The starting design was a helical minibinder of 64 residues, and the prediction gave it no well-defined position on its target, a bacterial polymerase beta nucleotidyltransferase domain-containing protein. All structures and binding outcomes described here were computed, and none was measured in an assay.

Target sequence: MYNYFMDKYSPKLNNLFSQFEEIKIVYLFGSQATKRTAPLSDYDFALYLDPKITVNRKKEIMLTLIAEISKILQTNKIDLILLNDSIFPLLKFNILKEGILIYQKSPYKILVESAIYNEYFDFKVFSQSYSL

Starting binder sequence: SEARYETFGEFLARAKERFGPEGAQEIATKFSELKDRAEDDPDLREAVRELTRDLERELEELAR

Here is the predicted structure of the unmutated complex.
């Protein structure tokens, strides 16, 4: 069954994301990914950006995306996180398992997901060592 | 081994056409590492199966 969010907003969001060469992959997660939507629901986006961009360009992109996504969704309850960050391995794993891929430049789905699953494996082994 | 390289060699050739030499090499490295780890992890094994289907679809599009 199709997600209402994907039918209504995906074309506009994909058009927005395609304007930035630096945006390689985008997932929707959180309450919208579970199909519990309301006008006050949080929209959580996880992005993978070109790792070679400057800090200033990254900041510019993130601010622009917050503004443009807020216009498209008609809400300011937008959260953006970066999959590029090396923290939150369980969060990233859950985004891949339960989130919705809404945009990618091929082959970034394969590259990003492989890296995240490898990071998850490393964290799982580390956690088992400490749990004993 | 040779069997892995034959399939892997076909993958690399098609991936270079689609994704360039650097993209192809990064995919090969990351995906091969994940497949090795998935042999003993049920959660990763399912993830690898899904990614393998995605990769095969990408390569089939190149073959057309």
């Amino acid at each position: 069954m199709y997600n209402y969010f994907m039918d209504k907003y995906s074309p506009k969001l994909n058009n927005l994301f395609s304007q930035f060469e630096e945006i390689k992959i985008v997932y929707l997660f959180g309450s919208q990914a579970t199909k519990r939507t309301a006008p006050l629901s949080d929209y959580d986006f996880a992005l993978y950006l070109d790792p070679k961009i400057t800090v200033n360009r990254k900041k510019e992109i993130m601010l622009t995306l917050i503004a443009e996504i807020s216009k498209i969704l008609q809400t300011n309850k937008i959260d953006l996180i970066l999959l590029n960050d090396s923290i939150f391995p369980l969060l990233k794993f859950n985004i891949l398992k339960e989130g919705i891929l809404i945009y990618q430049k091929s082959p970034y789905k394969i590259l990003v997901e492989s890296a995240i699953y490898n990071e998850y494996f490393d964290f799982k082994v580390f956690s088992q060592s400490y749990s004993l | 081994s040779e069997a892995r390289y034959e399939t892997f060699g076909e993958f690399l050739a098609r991936a270079k056409e689609r994704f360039g030499p650097e993209g192809a090499q990064e995919i090969a490295t990351k995906f091969s590492e994940l497949k090795d780890r998935a042999e003993d992890d049920p959660d990763l094994r399912e993830a690898v199966r899904e990614l393998t289907r995605d990769l095969e679809r990408e390569l089939e599009e190149l073959a057309r």

## Leu44 to Gln

Changing Leu44 to Gln, in the binder's third helix, was predicted to weaken binding. Neither the starting design nor the mutant could be placed reliably on the target, so no contact explained the cost of trading a hydrophobic side chain for a polar amide. The starting design remained the current lead.

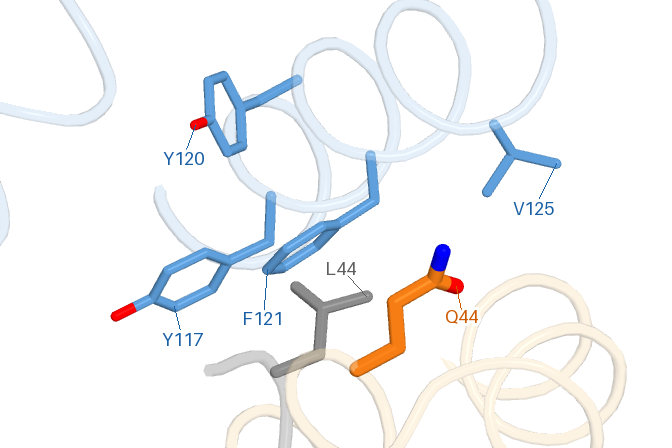
Leu44 to Gln near target Tyr117, Tyr120, Phe121 and Val125, with the old side chain in gray, the new one in orange and target residues in blue. Throughout, dashed lines are the polar contacts of just the one model drawn; some don't hold up in repeat predictions, and the text doesn't count them.

## Ile27 to Met

Ile27 to Met, in the binder's second helix, left the ranking about the same. Whereas Ile27 had no dependable placement, the longer, more flexible methionine lay against target Ile110 and Leu111. This pairing of hydrophobic side chains brought no clear predicted gain, and the change was not kept.

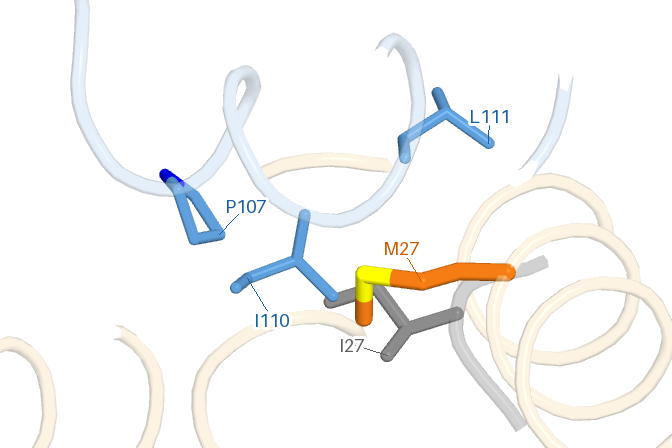
Ile27 to Met, shown with target Pro107, Ile110 and Leu111.

## Glu26 to Met

The mutant carrying Glu26 to Met, also in the second helix, ranked worse than the starting design. The change replaced a negative charge with a nonpolar side chain. The binder's position was uncertain both before and after, which left the result without a structural explanation.

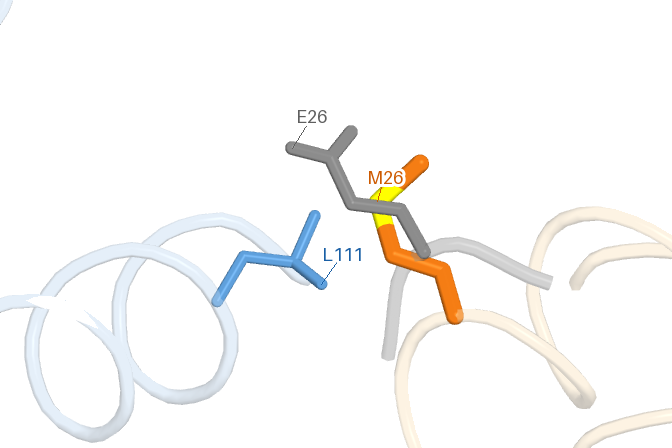
Glu26 to Met beside target Leu111.

## Lys30 to Gln

Lys30 to Gln was predicted to strengthen binding greatly. The previously unplaced binder now took up a defined position, with Gln30 in its second helix resting against target Ala115. Both the backbone and the side chain of Gln30 formed hydrogen bonds with target Asn118.

A neutral amide can donate and accept hydrogen bonds, whereas the charged tip of lysine can only donate, so glutamine was plausibly the better partner for the target's asparagine. This mutant became the current lead.

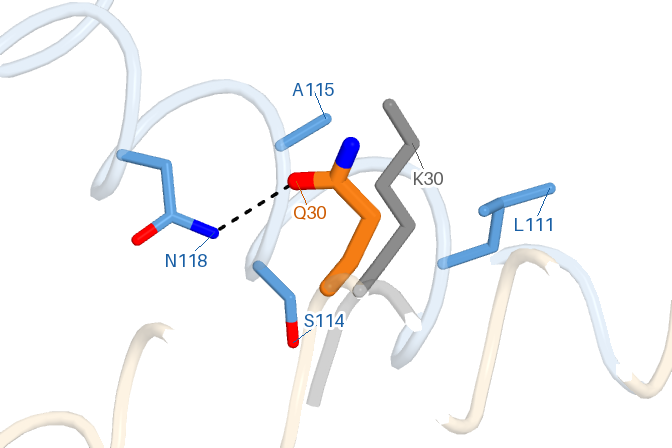
Lys30 to Gln among target Leu111, Ser114, Ala115 and Asn118.

## Arg37 to Lys

With Arg37 changed to Lys, farther along the second helix, the modelled interaction got weaker. The arginine had lain against target Phe121, formed a salt bridge with Asp122 and hydrogen-bonded to both the side chain and the backbone of Asn118. Lysine kept all but the bond to the backbone, and a new contact between binder Leu55 and target Ile110 did not compensate. Positive charge alone appeared insufficient, probably because arginine's broad guanidinium group can reach more partners at once.

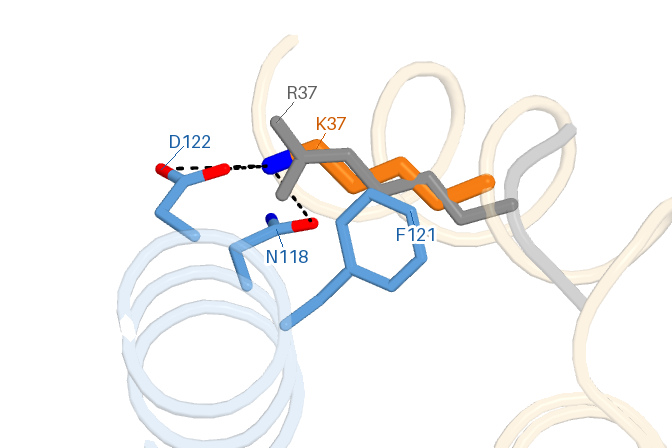
Arg37 to Lys with target Asn118, Phe121 and Asp122.

## Glu26 to Arg

Glu26 to Arg came out behind the current lead in the prediction. Either side chain touched target Leu111, but the neighbouring binder residues behaved differently. Gln30 gave up its side-chain hydrogen bond to target Asn118 and bonded instead to Ser114 and the backbone of Leu111, while binder Glu33 lost contact with Asn118. The charge reversal may therefore have acted indirectly, by loosening the hold on that asparagine.

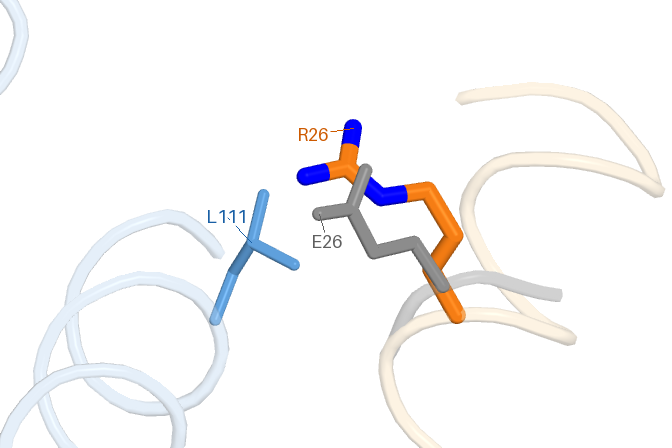
Glu26 to Arg next to target Leu111.

## Gly23 to Lys

The predicted effect of Gly23 to Lys was positive. The glycine, early in the second helix, had made no lasting contact with the target, whereas lysine reached Pro107 in a target loop. Elsewhere, binder Phe11 lost its contact with that proline, and binder Leu55 gained one with target Ile110.

The hydrocarbon stem of lysine offers a packing surface that glycine lacks, and lysine also suits a helix better. Either property could have contributed. The change was carried forward alongside Gln30.

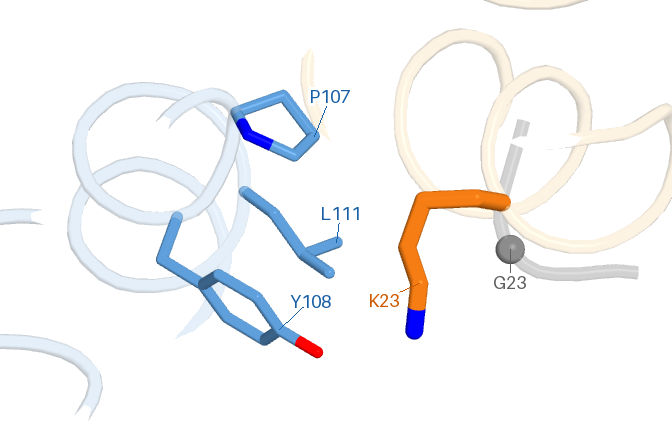
Gly23 to Lys near target Pro107, Tyr108 and Leu111.

## Glu33 to Arg

Glu33 to Arg, in the second helix, ranked better than the current lead. Old and new side chains both lay against target Asn118, so the contacts did not account for the gain. A positive charge may have been more compatible with target Asp122, a helical turn beyond Asn118, although Arg33 formed no salt bridge. The current lead now carried Lys23, Gln30 and Arg33.

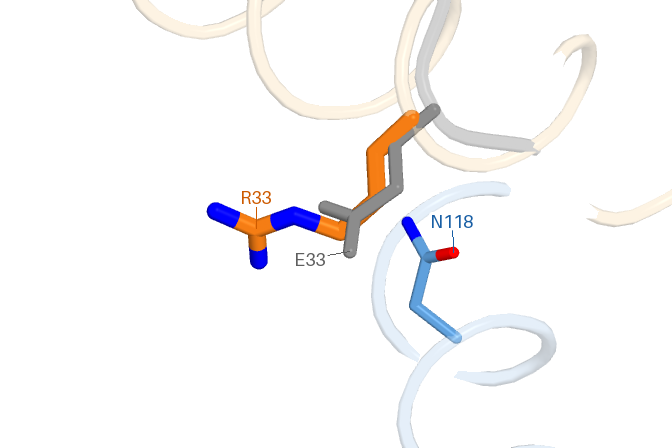
Glu33 to Arg beside target Asn118.

## Glu46 to Arg

Changing Glu46 to Arg, in the third helix, was predicted to weaken binding. The glutamate had only grazed target Lys97, and the arginine found no consistent partner. Reversing the charge near a lysine may have turned a weak attraction into repulsion, though so marginal a contact gave limited support for this reading.

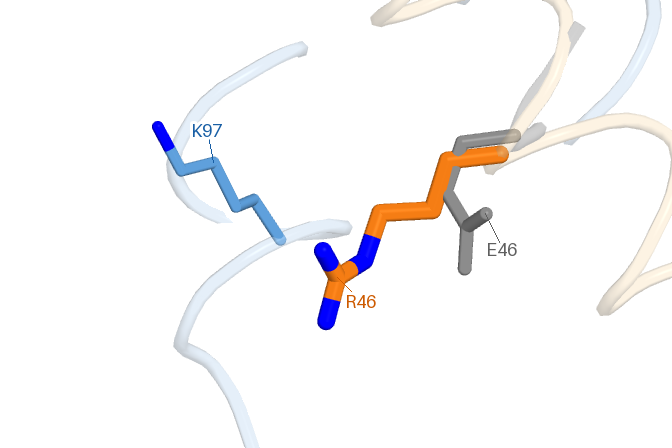
Glu46 to Arg with target Lys97.

## Arg37 to Lys alongside Lys23 and Arg33

Arg37 to Lys, now made in a binder containing Lys23 and Arg33, again ranked worse. Lysine retained the salt bridge to target Asp122 and the hydrogen bond to the Asn118 side chain, but lost the bond to the Asn118 backbone and the packing against Phe121. Binder Phe19 and Asp43 also parted from target Ser106 and Phe93, respectively.

New contacts from binder Lys23, Asp41 and Glu58 to target Leu111, Phe121 and Gln104, in that order, did not offset this. The bond to the Asn118 backbone was missing in both lysine mutants, making its loss a likely shared cause.

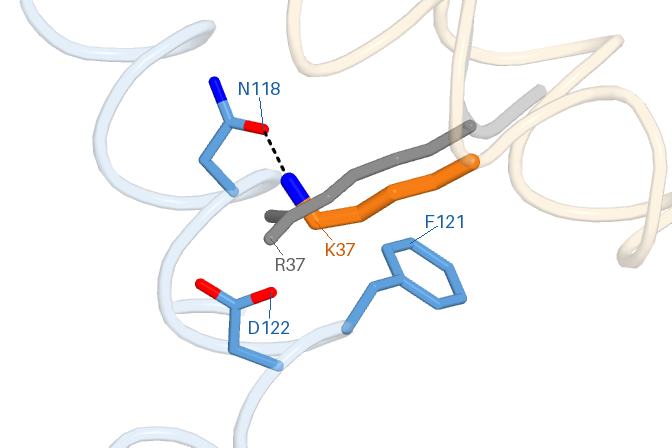
Arg37 to Lys, shown against target Asn118, Phe121 and Asp122.

## Phe31 to Ile

Phe31 to Ile, in the second helix, had a negative predicted effect. The phenylalanine had made only glancing contact with target Ser114, and isoleucine merely brushed Ile110 and Ser114. Binder Lys23 gained contact with target Leu111 and binder Asp54 with target Ile110, while binder Phe19 lost target Ser106. These shifts offered no clear explanation. The aromatic ring may have supported the binder's own fold better than a smaller, beta-branched side chain.

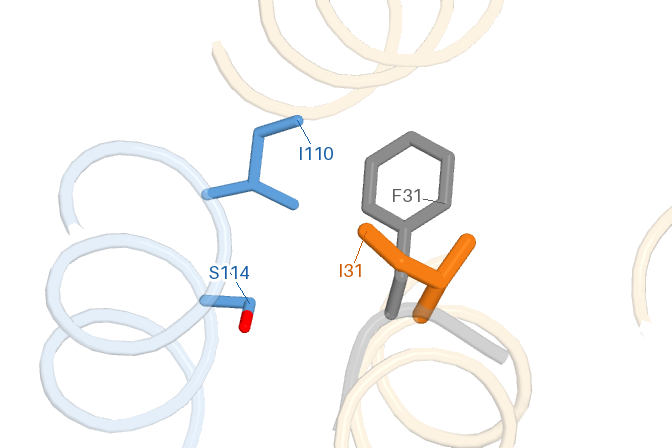
Phe31 to Ile near target Ile110 and Ser114.

## Asp41 to Phe

The modelled interaction became much weaker when Asp41 was changed to Phe. From the loop between the binder's second and third helices, the aspartate had formed a salt bridge with target Lys124. Phenylalanine leaned on target Phe121 instead, and nearby binder Asp43 lost contact with target Phe93. Aromatic packing was apparently a poor substitute for the charge pair, and the bulky ring may also have disturbed the loop.

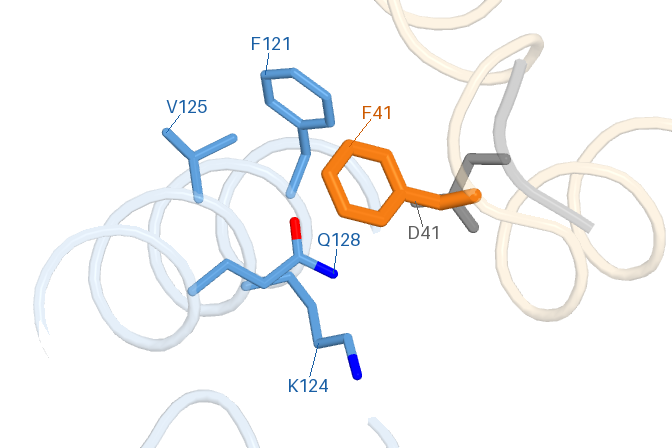
Asp41 to Phe among target Phe121, Lys124, Val125 and Gln128.

## Arg37 to His

Arg37 to His came out far behind in the prediction. Histidine touched target Asn118 and Phe121 and kept a hydrogen bond to the Asn118 side chain, but both the bond to that residue's backbone and the salt bridge to Asp122 were gone. Binder Asp43 also lost target Phe93, while binder Glu58 gained a hydrogen bond to target Gln104.

Histidine is shorter than arginine and mostly uncharged at neutral pH. Its larger penalty compared with lysine suggested that the salt bridge mattered in addition to the backbone bond.

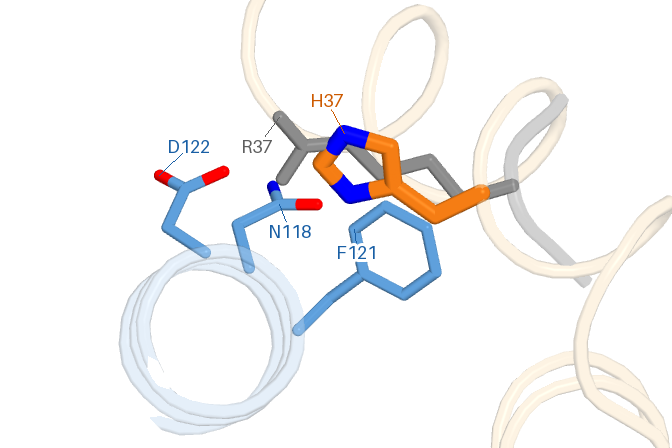
Arg37 to His with target Asn118, Phe121 and Asp122.

## Gln30 to Ala

Gln30 to Ala was predicted to weaken binding. In the current lead, the glutamine lay across target Ser114 and Ala115 and hydrogen-bonded to Asn118 through both its side chain and its backbone. Alanine preserved only the backbone bond. With no contacts altered elsewhere, the result indicated that the glutamine side chain made a contribution of its own, beyond removing the original lysine.

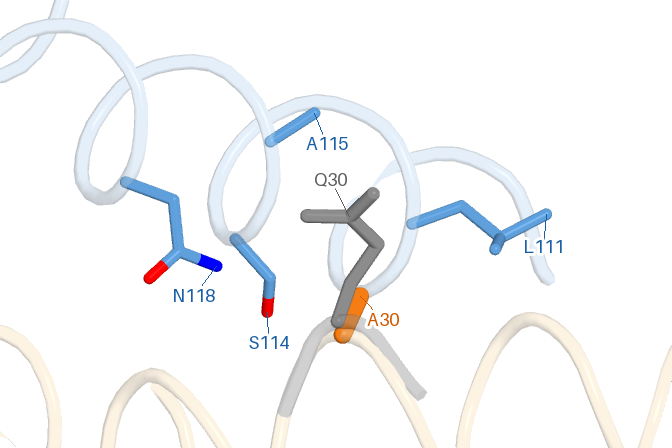
Gln30 to Ala near target Leu111, Ser114, Ala115 and Asn118.

## Gln30 to Tyr

The Gln30 to Tyr mutant ranked far worse than the current lead. Tyrosine kept the backbone hydrogen bond and the contacts with target Ser114 and Ala115, and extended the packing to Leu111, but made no side-chain bond to Asn118. Alanine had lacked that bond too and cost less, so the large, rigid ring may also have fitted poorly against these small target residues.

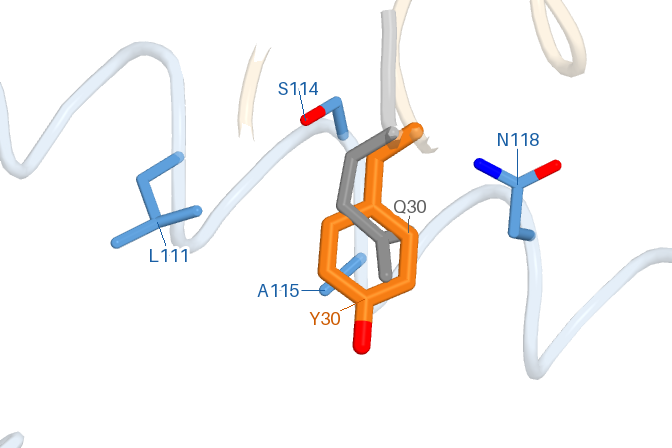
Gln30 to Tyr among target Leu111, Ser114, Ala115 and Asn118.

## Ile27 to Tyr

Ile27 to Tyr had a strongly negative predicted effect. Isoleucine had nestled against target Pro107 and Leu111, whereas tyrosine held only Leu111. Binder Phe11 picked up contact with Pro107, and binder Gln30 lost its packing against target Ser114. Methionine had been tolerated here, albeit in the starting design, which suggested that this hydrophobic patch accommodated aliphatic side chains more readily than a bulky ring with a polar tip.

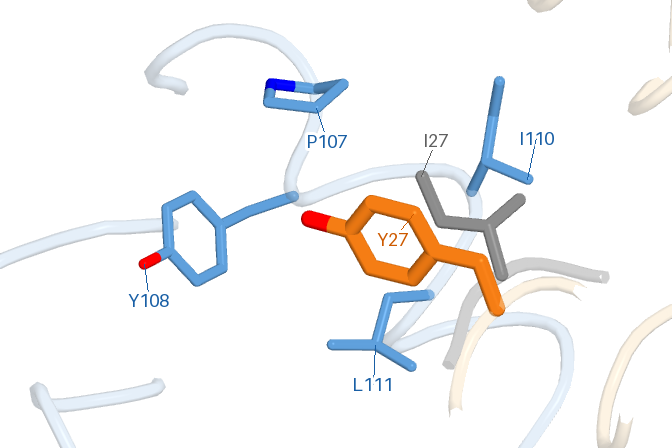
Ile27 to Tyr with target Pro107, Tyr108, Ile110 and Leu111.

## Gln30 to Arg

Changing Gln30 to Arg made the modelled interaction weaker. Arginine still covered target Ser114 and Ala115 and kept the backbone bond to Asn118, but its side chain bonded to the backbone of target Leu111 in place of Asn118. Binder Lys23 gained contact with Leu111, while binder Phe19 and Asp43 lost target Ser106 and Phe93. A hydrogen bond to a different partner apparently could not replace the one glutamine had made.

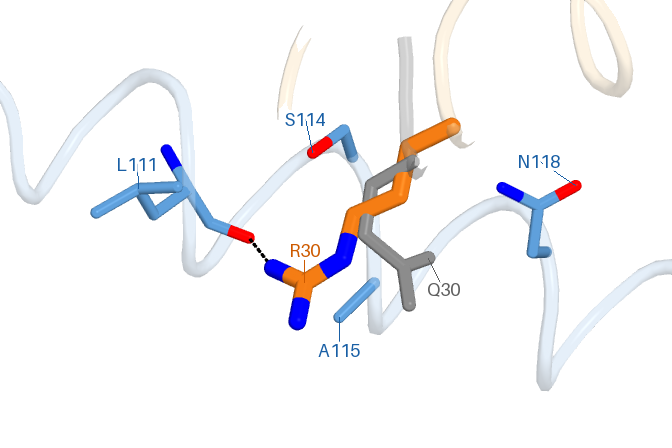
Gln30 to Arg, shown with target Leu111, Ser114, Ala115 and Asn118.

## Gln30 to Val

Gln30 to Val came out behind the current lead in the prediction. Valine touched target Leu111 and Ser114 and retained the backbone hydrogen bond to Asn118, but no longer reached Ala115. Its short, nonpolar side chain could not hydrogen-bond to Asn118, a bond also absent with alanine, tyrosine and arginine. That common loss pointed to the amide as the useful feature of Gln30.

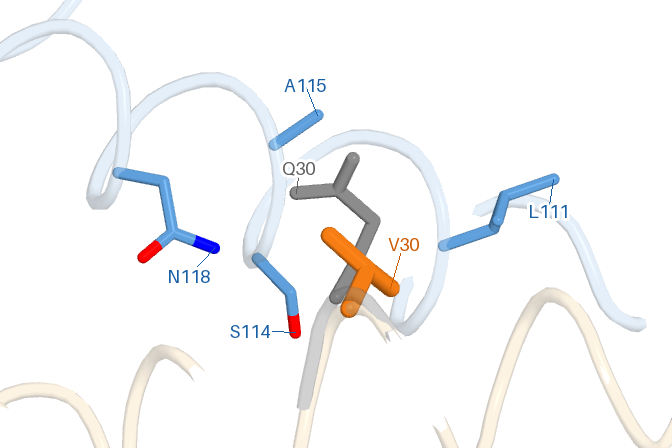
Gln30 to Val beside target Leu111, Ser114, Ala115 and Asn118.

## Glu26 to Lys

Glu26 to Lys was predicted to weaken binding. Contact with target Leu111 persisted, and binder Lys23 now touched it as well, while binder Phe19 lost target Ser106. As in the Arg26 mutant, the side chain of binder Gln30 left target Asn118 for hydrogen bonds with Ser114 and the Leu111 backbone, here also losing its packing against Ser114.

Methionine, arginine and lysine had all removed the negative charge at position 26, and all ranked worse. The glutamate's charge thus seemed useful, perhaps in part because it helped keep Gln30, once present, directed toward Asn118.

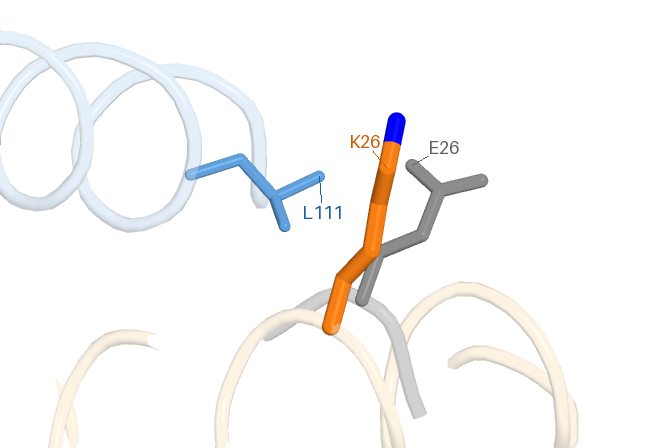
Glu26 to Lys next to target Leu111.

## The final design and the target's preferences

The best design overall combined Lys30 to Gln, Gly23 to Lys and Glu33 to Arg. It ranked far better than the starting design and had a confidently predicted interface.

Final binder sequence: SEARYETFGEFLARAKERFGPEKAQEIATQFSRLKDRAEDDPDLREAVRELTRDLERELEELAR

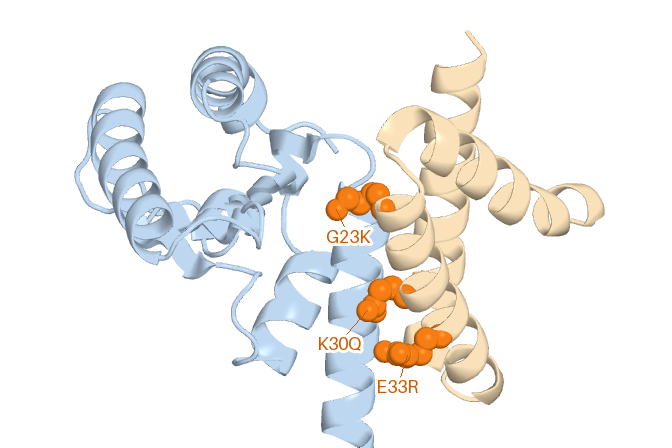
The whole final complex, with the target in pale blue, the binder in pale orange and the side chains that differ from the start as orange spheres.

The predictions favored a binder whose second helix ran along the target from Pro107 to Asp122, with a polar centre at target Asn118. There, binder position 30 did best with the amide of glutamine, and position 37 with an arginine that linked target Asn118, Phe121 and Asp122. Arginine was preferred to glutamate at position 33. Toward target Pro107, Tyr108 and Leu111, the favored binder residues were lysine at 23, glutamate at 26 and an aliphatic side chain such as isoleucine at 27. At the other end, aspartate at 41 supplied a negative charge for target Lys124.

The modelled interface also included hydrophobic packing by binder Leu34, Leu44, Ala47 and Leu51 around target Tyr117, by binder Phe11 on target Ile110, and by binder Phe19 on target Ser106 and Pro107. Binder Asp43 and Glu58 hydrogen-bonded to target Tyr120 and Ser106, respectively, and binder Asp54 paired with target Lys109 despite lying near the like-charged Glu113. Of these binder positions only 44 was varied, so their individual importance remained largely untested.

The predictions argued against aromatic rings at binder positions 27, 30 and 41, positive charges at 26 and 46, lysine or histidine at 37, isoleucine at 31 and, in the starting design, glutamine at 44. Above all, they favored preserving the hydrogen bonds to target Asn118 and the salt bridges to Asp122 and Lys124, since added contacts did not rescue any mutant that gave one of these up.